# Substitutions in a minibinder against a thiol-disulfide isomerase

The target was a thiol-disulfide isomerase from Candidatus Kinetoplastibacterium, possibly a single domain of it: MLLYPNKDKLLNKEKDCYLILCFCADWCNTCRQYKQKLSILSDQLKRHMFYWIDIEDNYEFIGDEDIINFPTLLVQIDKKTVFYGNIDSNIDHLSMVIKTISIDSNHIKTKLPNVWKMLEL

The starting design was a 63-residue minibinder: QPNFPNAGKTARGRALLVRWRQLRRRLMILSLRRKELPGAARETDRQIAAVQAQLRDVERKLA

Structure prediction before any mutation:
């Protein structure tokens, strides 16, 4: 299920949780099409928590980072960033990123805020 | 990235840094909008110019 930061909270007992944030905008046609595909993928991947971050509505999630293109993705495992960047809007690229990162979990430093803390409640 | 080494030392400087970050983010969002919605370019360019003017003013005060 695709989640939204204003409606859906993280459950604190999910320690092995995979967190996926998609930064996009409602006025972007690529984003609107991608959202539909992302929703389908989120229903297939039950161990992953997928959040839709509209940059107009939830700009606080960007912090001091840059977003150059859409879609832009953040992937965290155990609260640590293992991917941050723009990806191709073909949903198969996201599926490949998820599969690859789950195997090779090097941490990436970003200027993003503590998004995990922002989603808890 | 601009460097404002003394800004964090006063309440006014910290408030200006908060404003500076907000304006930079707004400019980034407008730049994405300009690229993705060329049909709204006139209004988007007007908003960009306004934010750039505010950013110049804040940066001058932070210098």
């Amino acid at each position: 299920m695709l989640l939204y930061p204003n409606k859906d909270k993280l459950l604190n007992k999910e320690k092995d949780c995979y967190l996926i944030l998609c930064f996009c905008a409602d006025w972007c046609n690529t984003c609107r099409q991608y959202k539909q595909k992302l929703s389908i993928l989120s229903d297939q991947l039950k161990r992953h928590m997928f959040y839709w971050i509209d940059i107009e509505d939830n700009y606080e999630f960007i912090g001091d980072e840059d977003i150059i293109n859409f879609p832009t993705l953040l992937v965290q495992i155990d609260k640590k960033t293992v991917f941050y960047g723009n990806i191709d809007s073909n949903i198969d690229h996201l599926s490949m990123v998820i599969k690859t990162i789950s195997i090779d979990s090097n941490h990436i430093k970003t200027k993003l805020p503590n998004v995990w803390k922002m989603l808890e409640l | 990235q601009p460097n404002f080494p003394n800004a964090g030392k006063t309440a006014r400087g910290r408030a200006l840094l908060v404003r500076w970050r907000q304006l930079r983010r707004r400019l980034m969002i407008l730049s994405l909008r300009r690229k993705e919605l060329p049909g709204a370019a006139r209004e988007t360019d007007r908003q960009i110019a306004a934010v750039q003017a505010q950013l110049r003013d804040v940066e001058r005060k932070l210098a």

The site on the target was mostly loop, comprising Trp27 and Cys28 and much of the stretch from Ile55 to Phe70. The binder laid its first helix across it. At one end, binder Arg25 rested on target Tyr59 and hydrogen-bonded to the Gly63 backbone. In the middle, binder Met28, Ile29 and Leu32 met a largely hydrophobic surface that included target Ile55, Ile62, Ile67, Ile68 and Phe70. At the far end, binder Arg33, Lys35 and Glu36 reached target Trp27, Cys28, Ile68, Asn69 and Phe70.

All structures and binding outcomes here were computed, and none was measured.

## 1. R21A+R33Y+K35E

Predicted binding after R21A+R33Y+K35E was much weaker than for the starting design, and the variant could not be placed reliably on the target. Binder Arg21 had only grazed target Asp64, while Arg33 lay against Trp27 and Lys35 hydrogen-bonded to Asn69 and the Ile68 backbone. Glutamate cannot donate to a backbone carbonyl, and all three substitutions removed positive charge facing an acidic site. Either effect may have contributed.

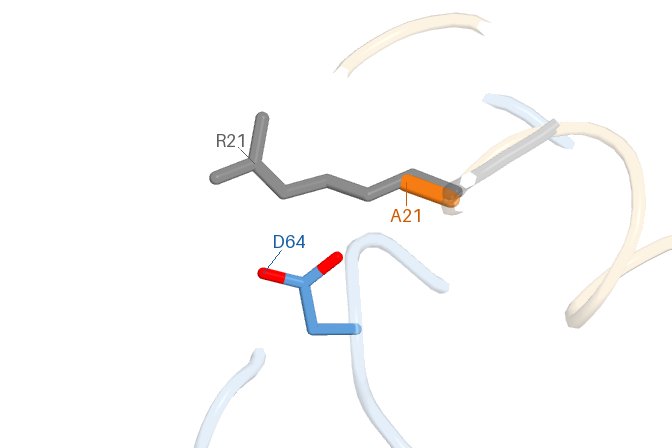
R21A near target Asp64, with the variant laid onto the earlier design's pose, the old side chain in gray, the new one in orange and target residues in blue. Each close-up shows one of several predicted models, with close polar atoms joined by dashes; only those that persist from model to model count as bonds in the text.

## 2. L32V+E36L+L37F

Under L32V+E36L+L37F, the modelled interface became far weaker, with no dependable pose. Binder Leu32 had sat against target Ile67, Ile68 and Phe70, and a shorter, branched valine might not reach them. Leucine also removed the polar tip of Glu36 beside target Trp27, Cys28 and Phe70. Binder Leu37, in the loop after the helix, had merely brushed Trp27.

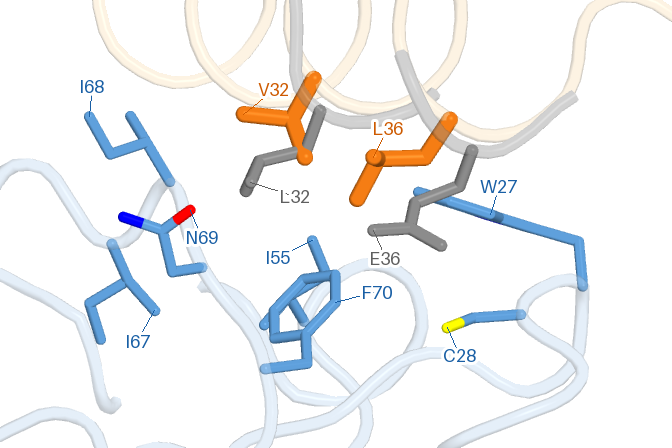
L32V and E36L beside target Trp27, Cys28, Ile67, Ile68 and Phe70.

## 3. L32E+R33Y+L37Y

Judged against the starting design, the L32E+R33Y+L37Y variant's predicted hold was much looser. Its position on the target was uncertain, but a carboxylate at binder position 32 would face target Ile67 and Phe70, where shedding its water should be costly. The two tyrosines, replacing residues near target Trp27, could not be judged separately.

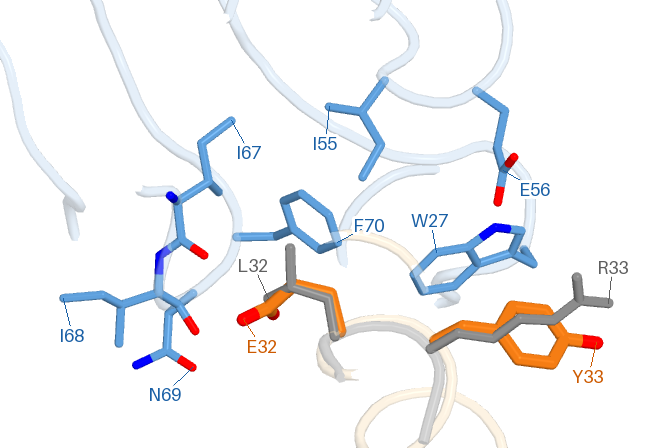
L32E and R33Y near target Trp27, Ile67, Ile68 and Phe70, with the variant laid onto the earlier design's pose.

## 4. M28P+I29P+E36I

For predicted binding, M28P+I29P+E36I was very harmful, and no trustworthy complex emerged. Binder Met28 had covered target Ile62, Asp66 and Ile67, and Ile29 had touched Ile55. Proline lacks the amide hydrogen that a helix needs, so consecutive prolines probably disrupted the binding helix itself, obscuring any effect of isoleucine at position 36.

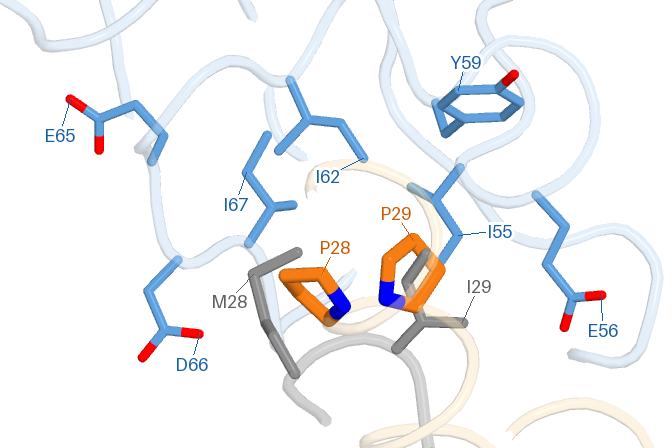
M28P and I29P opposite target Ile55, Ile62, Asp66 and Ile67.

## 5. Q1E+M28V+E36A

Q1E+M28V+E36A was expected to weaken binding greatly, and the variant found no settled position. Binder Gln1 had made only glancing contact with target Lys111. The likelier cause was lost bulk, since valine has less reach than Met28 toward target Ile62 and Ile67, and alanine would leave much of the Glu36 footprint on Trp27, Cys28 and Phe70 bare.

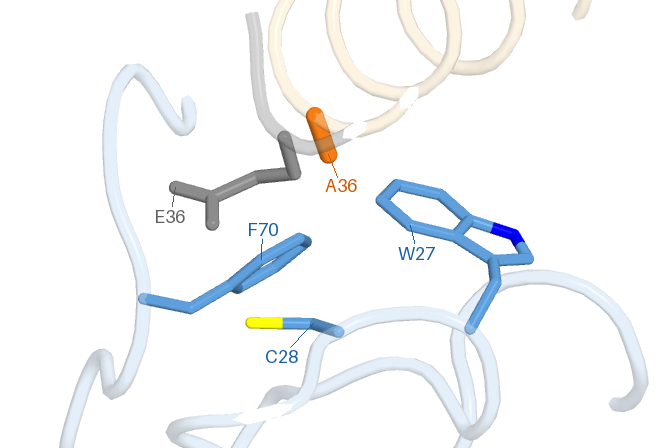
E36A facing target Trp27, Cys28 and Phe70.

## 6. Q1Y+I29F+E36H

Q1Y+I29F+E36H came out probably indistinguishable from the starting design in predicted binding. Binder Phe29 kept target Ile55 and added Ile62. His36 gave up Trp27 but held Cys28 and Phe70 and hydrogen-bonded to Asn69, while Tyr1 made no lasting contact.

Elsewhere, binder Arg24 and Arg33 formed salt bridges with target Asp66 and Glu56, Leu32 traded Ile68 for Asn69, and Arg25 lost its bond to Gly63. Gains and losses seemed to cancel, and the starting design remained the best design so far.

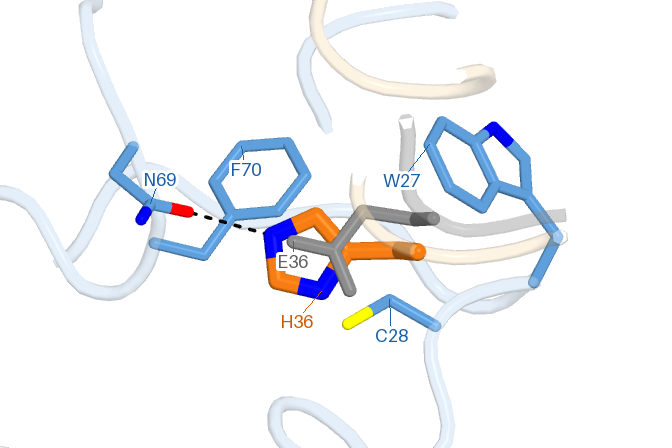
E36H among target Trp27, Cys28, Asn69 and Phe70.

## 7. R21Q+I29M+L32I

Computed binding after R21Q+I29M+L32I was far weaker, with no reliable placement. The substitutions looked mild, but isoleucine branches closer to the backbone than leucine, which may have spoiled the fit of binder position 32 against target Ile67, Ile68 and Phe70. A more flexible methionine over target Ile55, or the lost charge near Asp64, could also have mattered.

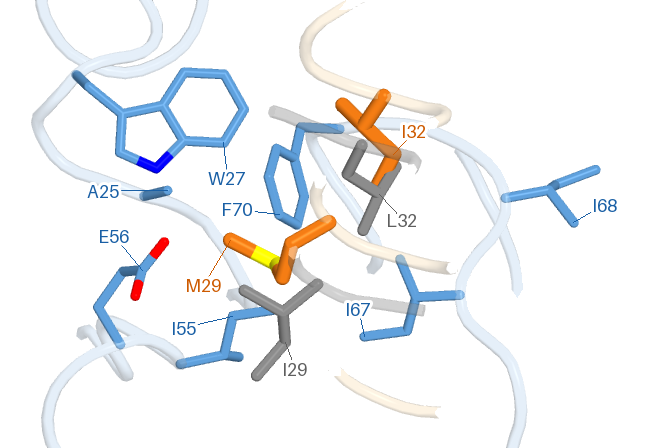
L32I and I29M near target Ile55, Ile67, Ile68 and Phe70.

## 8. M28I+E36Y+D57E

Under M28I+E36Y+D57E, the predicted interface became stronger, and all three substitutions were carried forward in the new best design so far. Binder Tyr36 lay against target Cys28, Asn69 and Phe70 and hydrogen-bonded to the Phe70 backbone. Ile28 made lighter contact than methionine had, just skimming target Glu65, Asp66 and Ile67. Position 57, on the second helix, stayed out of the interface.

Binder Arg24 also gained hydrogen bonds to the backbone of target Asp64 and Glu65, and Leu32 picked up Asn69. Tyrosine offers both a broad ring and a polar tip to an exposed loop, making it a plausible source of the gain, although it was not tested alone.

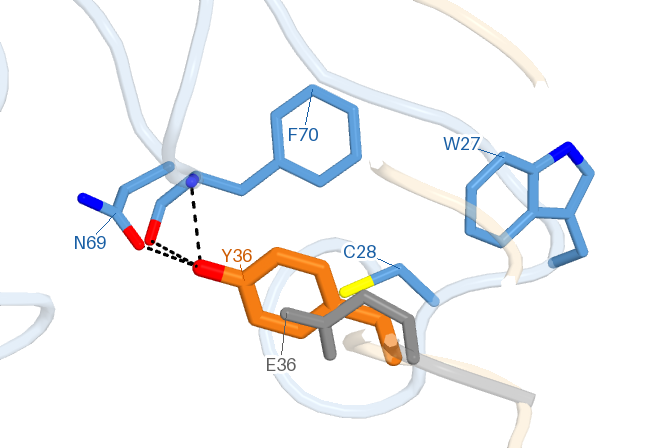
E36Y with target Trp27, Cys28, Asn69 and Phe70.

## 9. F4W+R33K+L37F

Judged against the best design so far, the F4W+R33K+L37F variant's predicted hold was firmer, and it became the base for further substitutions. Binder Lys33 stayed on target Trp27 but lost the salt bridge that arginine had been making with Glu56. Phe37 touched Trp27, as leucine had, and position 4 had no stable contact before or after.

Binder Ile28 settled onto target Ile67, and Ile29 extended to Glu56. The helix may have seated a little better, but the contacts did not clearly explain the improvement.

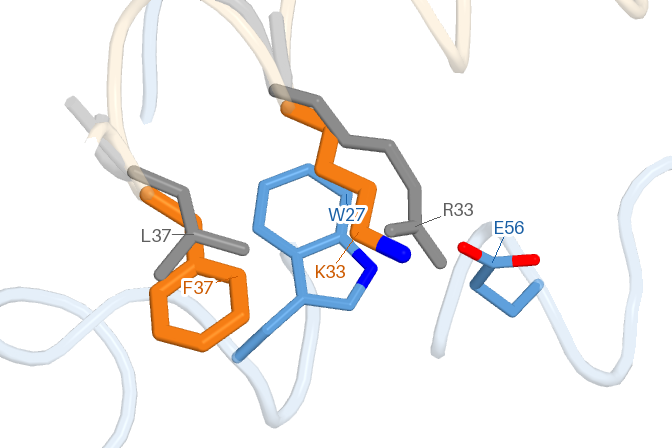
R33K and L37F near target Trp27 and Glu56.

## 10. L32M+K33H+K35R

For modelled binding, L32M+K33H+K35R was severely harmful, leaving the pose undetermined. Binder Leu32 by now spanned target Ile67 through Phe70, and methionine may have matched that surface poorly. Histidine shortened the side chain lying on target Trp27 and largely removed its charge. Arginine kept the charge of Lys35, but not necessarily the geometry of its bonds to target Ile68 and Asn69.

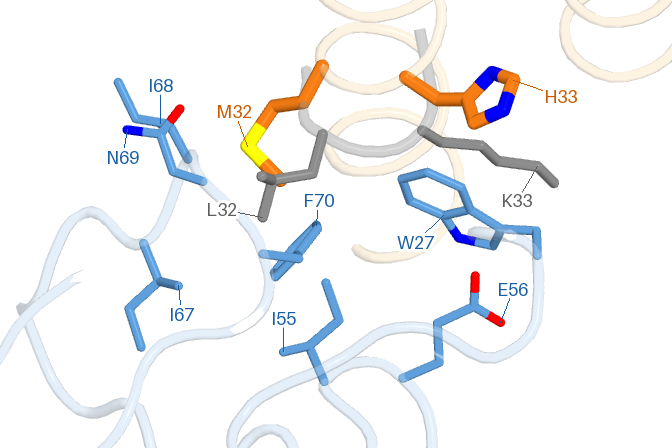
L32M and K33H near target Trp27 and Ile67 through Phe70.

## 11. R24N+R25M+L32M

R24N+R25M+L32M was expected to weaken binding sharply, and again no credible complex formed. Binder Arg24 had bonded to the backbone of target Asp64 and Glu65, and Arg25 to that of Gly63 while leaning on Ile62. Asparagine is much shorter and methionine has no side-chain donor, so these anchors were probably lost, alongside any cost of replacing Leu32.

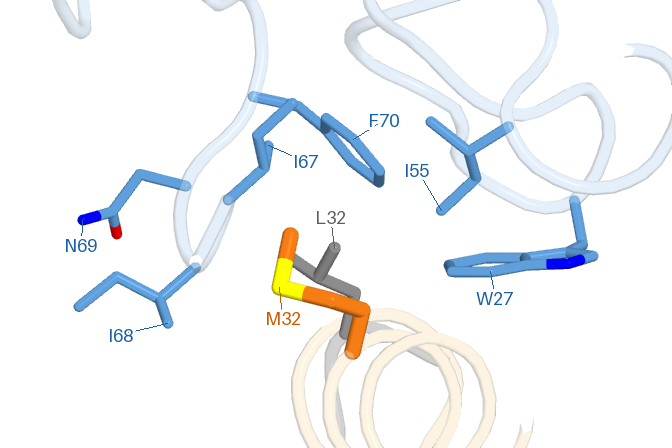
L32M against target Ile67, Ile68, Asn69 and Phe70.

## 12. K33R+F37D+R42E

K33R+F37D+R42E was probably no different from the best design so far in predicted binding, and was not kept. Binder Arg33 and Asp37 both remained against target Trp27, and position 42 stayed clear of the target. Tolerance of aspartate suggested that position 37 did not depend on an aromatic ring, which cautions against crediting Phe37 with the earlier gain.

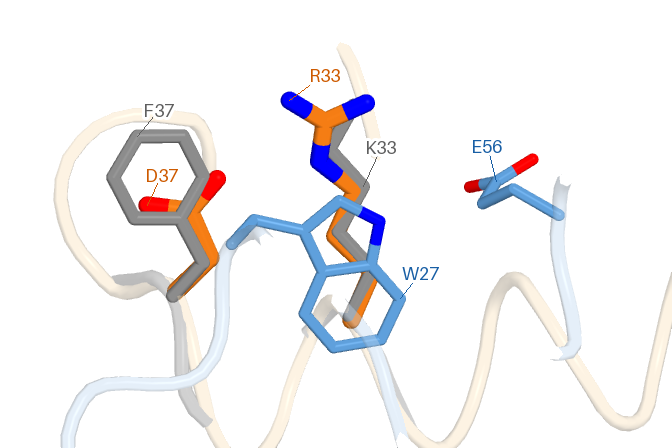
K33R and F37D near target Trp27 and Glu56.

## 13. L32I+K33L+F37Y

Predicted binding after L32I+K33L+F37Y was much weaker, and the binder's placement was unreliable. Isoleucine again altered the shape presented to target Ile67 through Phe70. Leucine at binder position 33 kept a hydrocarbon surface for target Trp27 but removed a positive charge near Glu56. These seemed likelier causes than the added hydroxyl at position 37.

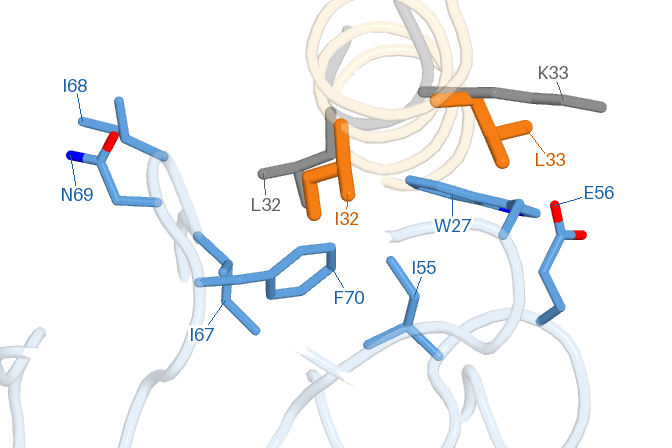
L32I and K33L near target Trp27, Glu56, Ile67 and Phe70, with the variant laid onto the earlier design's pose.

## 14. I28R+I29V+F37M

Under I28R+I29V+F37M, the computed interface became far weaker, although this variant did keep a defined pose. Binder Arg28 left target Ile67 to form a salt bridge with Asp66 and hydrogen bonds to the Gly63 and Glu65 backbone. Val29 kept Ile55 but lost Glu56, and Met37 stayed on Trp27.

Binder Arg26 gained a salt bridge to target Glu56. However, Arg21 lost the one it had acquired with Asp64, Arg24 lost its bond to Glu65, and Leu32 lost Asn69. The new polar contacts apparently did not make up for these losses and the thinner hydrophobic packing.

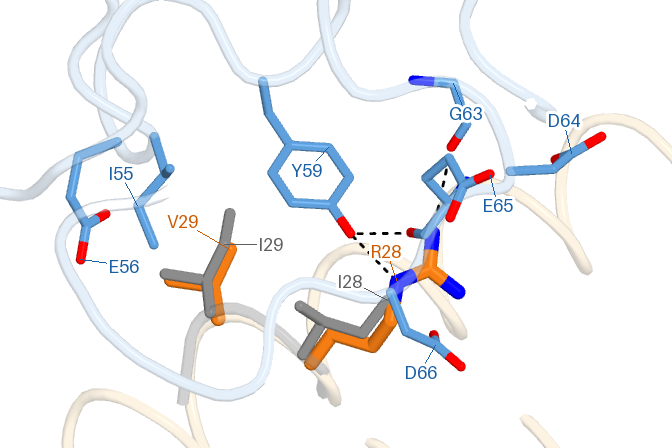
I28R and I29V near target Ile55, Glu56, Gly63, Glu65 and Asp66.

## 15. I28M+K33R+F37D

Judged against the best design so far, the I28M+K33R+F37D variant's predicted hold was neither firmer nor looser, so it was set aside. Binder Met28 regained target Ile62 and Asp66 alongside Ile67, while Arg24 lost Glu65 and Ile29 lost Glu56. Arg33 and Asp37 again touched Trp27. Taken with variant 12, this suggested that methionine and isoleucine served about equally at position 28.

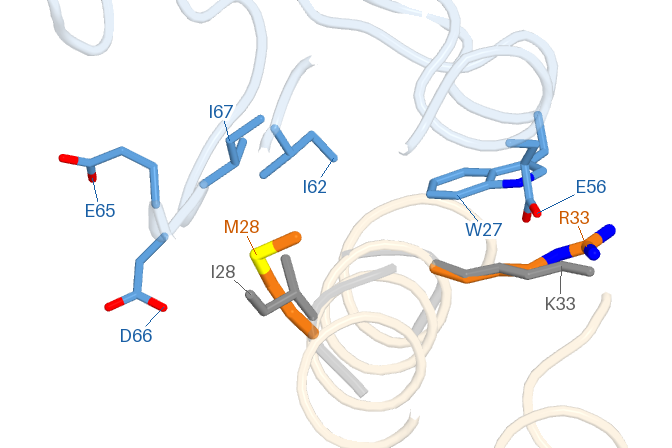
I28M and K33R near target Trp27, Ile62, Asp66 and Ile67.

## 16. R24S+I29Y+K33L

For predicted binding, R24S+I29Y+K33L was strongly harmful, and no pose could be trusted. Serine at binder position 24 was probably too short to reach the backbone of target Asp64 and Glu65, and leucine again removed the charge at position 33. Tyr29 might have buried its hydroxyl near target Ile55, but size alone was a poor explanation, since phenylalanine had fitted there in variant 6.

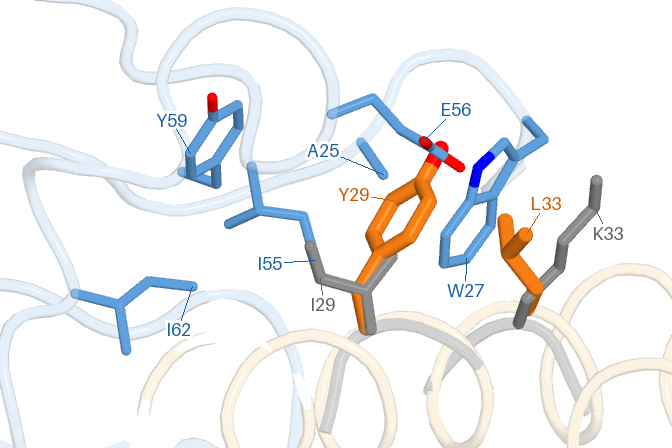
I29Y and K33L near target Trp27, Ile55 and Glu56, with the variant laid onto the earlier design's pose.

## 17. R25W+K33Y+K35Q

R25W+K33Y+K35Q was expected to weaken binding greatly, and the complex was left poorly defined. A rigid tryptophan would struggle to mimic binder Arg25, which both lay on target Ile62 and reached the Gly63 backbone. Tyr33 and Gln35 removed further positive charge, beside target Trp27 and Asn69 respectively, so the loss could not be assigned to one position.

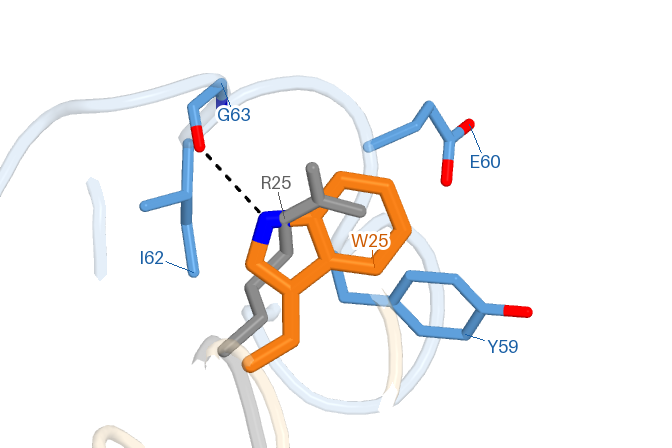
R25W beside target Tyr59, Glu60, Ile62 and Gly63.

## 18. R21F+R25N+L32F

R21F+R25N+L32F was predicted to be far looser than the best design so far, with no convincing placement. Phenylalanine at binder position 21 could not keep the salt bridge to target Asp64, and Asn25 probably fell short of Gly63. Phe32 may have crowded the surface from target Ile67 to Phe70.

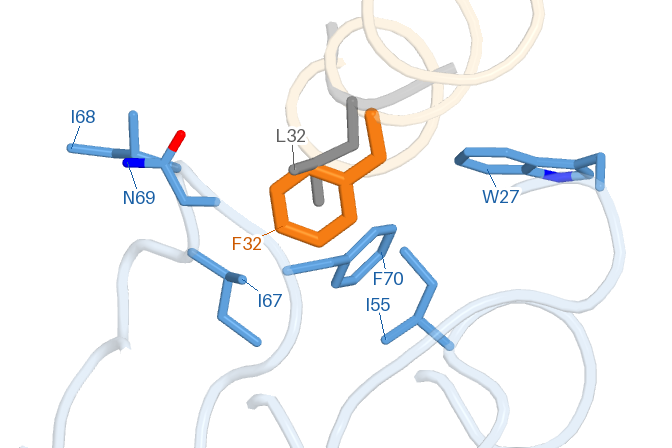
L32F against target Ile67, Ile68, Asn69 and Phe70, with the variant laid onto the earlier design's pose.

## The final design

The best design overall was variant 9, carrying F4W+M28I+R33K+E36Y+L37F+D57E: QPNWPNAGKTARGRALLVRWRQLRRRLIILSLKRKYFPGAARETDRQIAAVQAQLREVERKLA

Its interface was modelled with confidence, and its predicted binding was far stronger than that of the starting design.

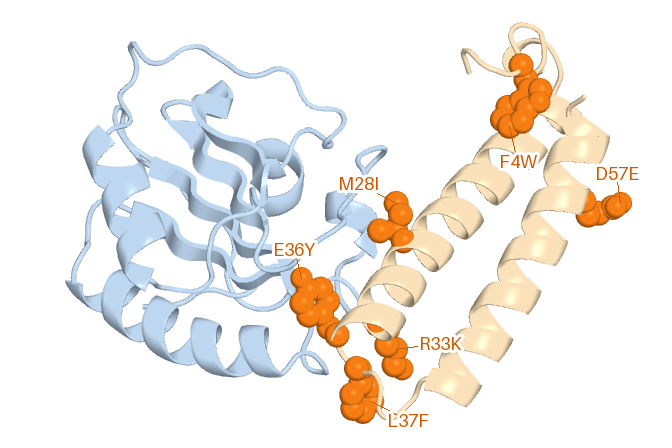
The final complex, with the target in pale blue, the binder in pale orange and the side chains that differ from the start as orange spheres.

## What this target wants from a binder

The predictions favored an intact helix with a hydrophobic center. Leu32 of the binder lay across target Ile67 through Phe70, and every variant that replaced it fared far worse, though always with other substitutions present. Beside it, the favored residues were isoleucine or methionine at position 28, against target Ile67, and isoleucine at position 29, against Ile55, where phenylalanine also appeared tolerable. At position 36 the preferred residue was tyrosine, which in the final model touched target Trp27, Cys28, Asn69 and Phe70 and hydrogen-bonded to Asn69 and the Phe70 backbone.

Around that center, the predictions favored long, positively charged side chains. Binder Arg21, Arg24 and Arg25 engaged the target loop from Gly63 to Glu65, Lys35 bonded to Ile68 and Asn69, and either lysine or arginine at position 33 lay on Trp27. Position 37 seemed more permissive.

The changes to avoid, on these predictions, were prolines in the binding helix, charged or smaller residues in the hydrophobic center, small or aliphatic residues at position 36, and loss of the flanking basic residues. Because substitutions always came in groups, each of these preferences remains an inference.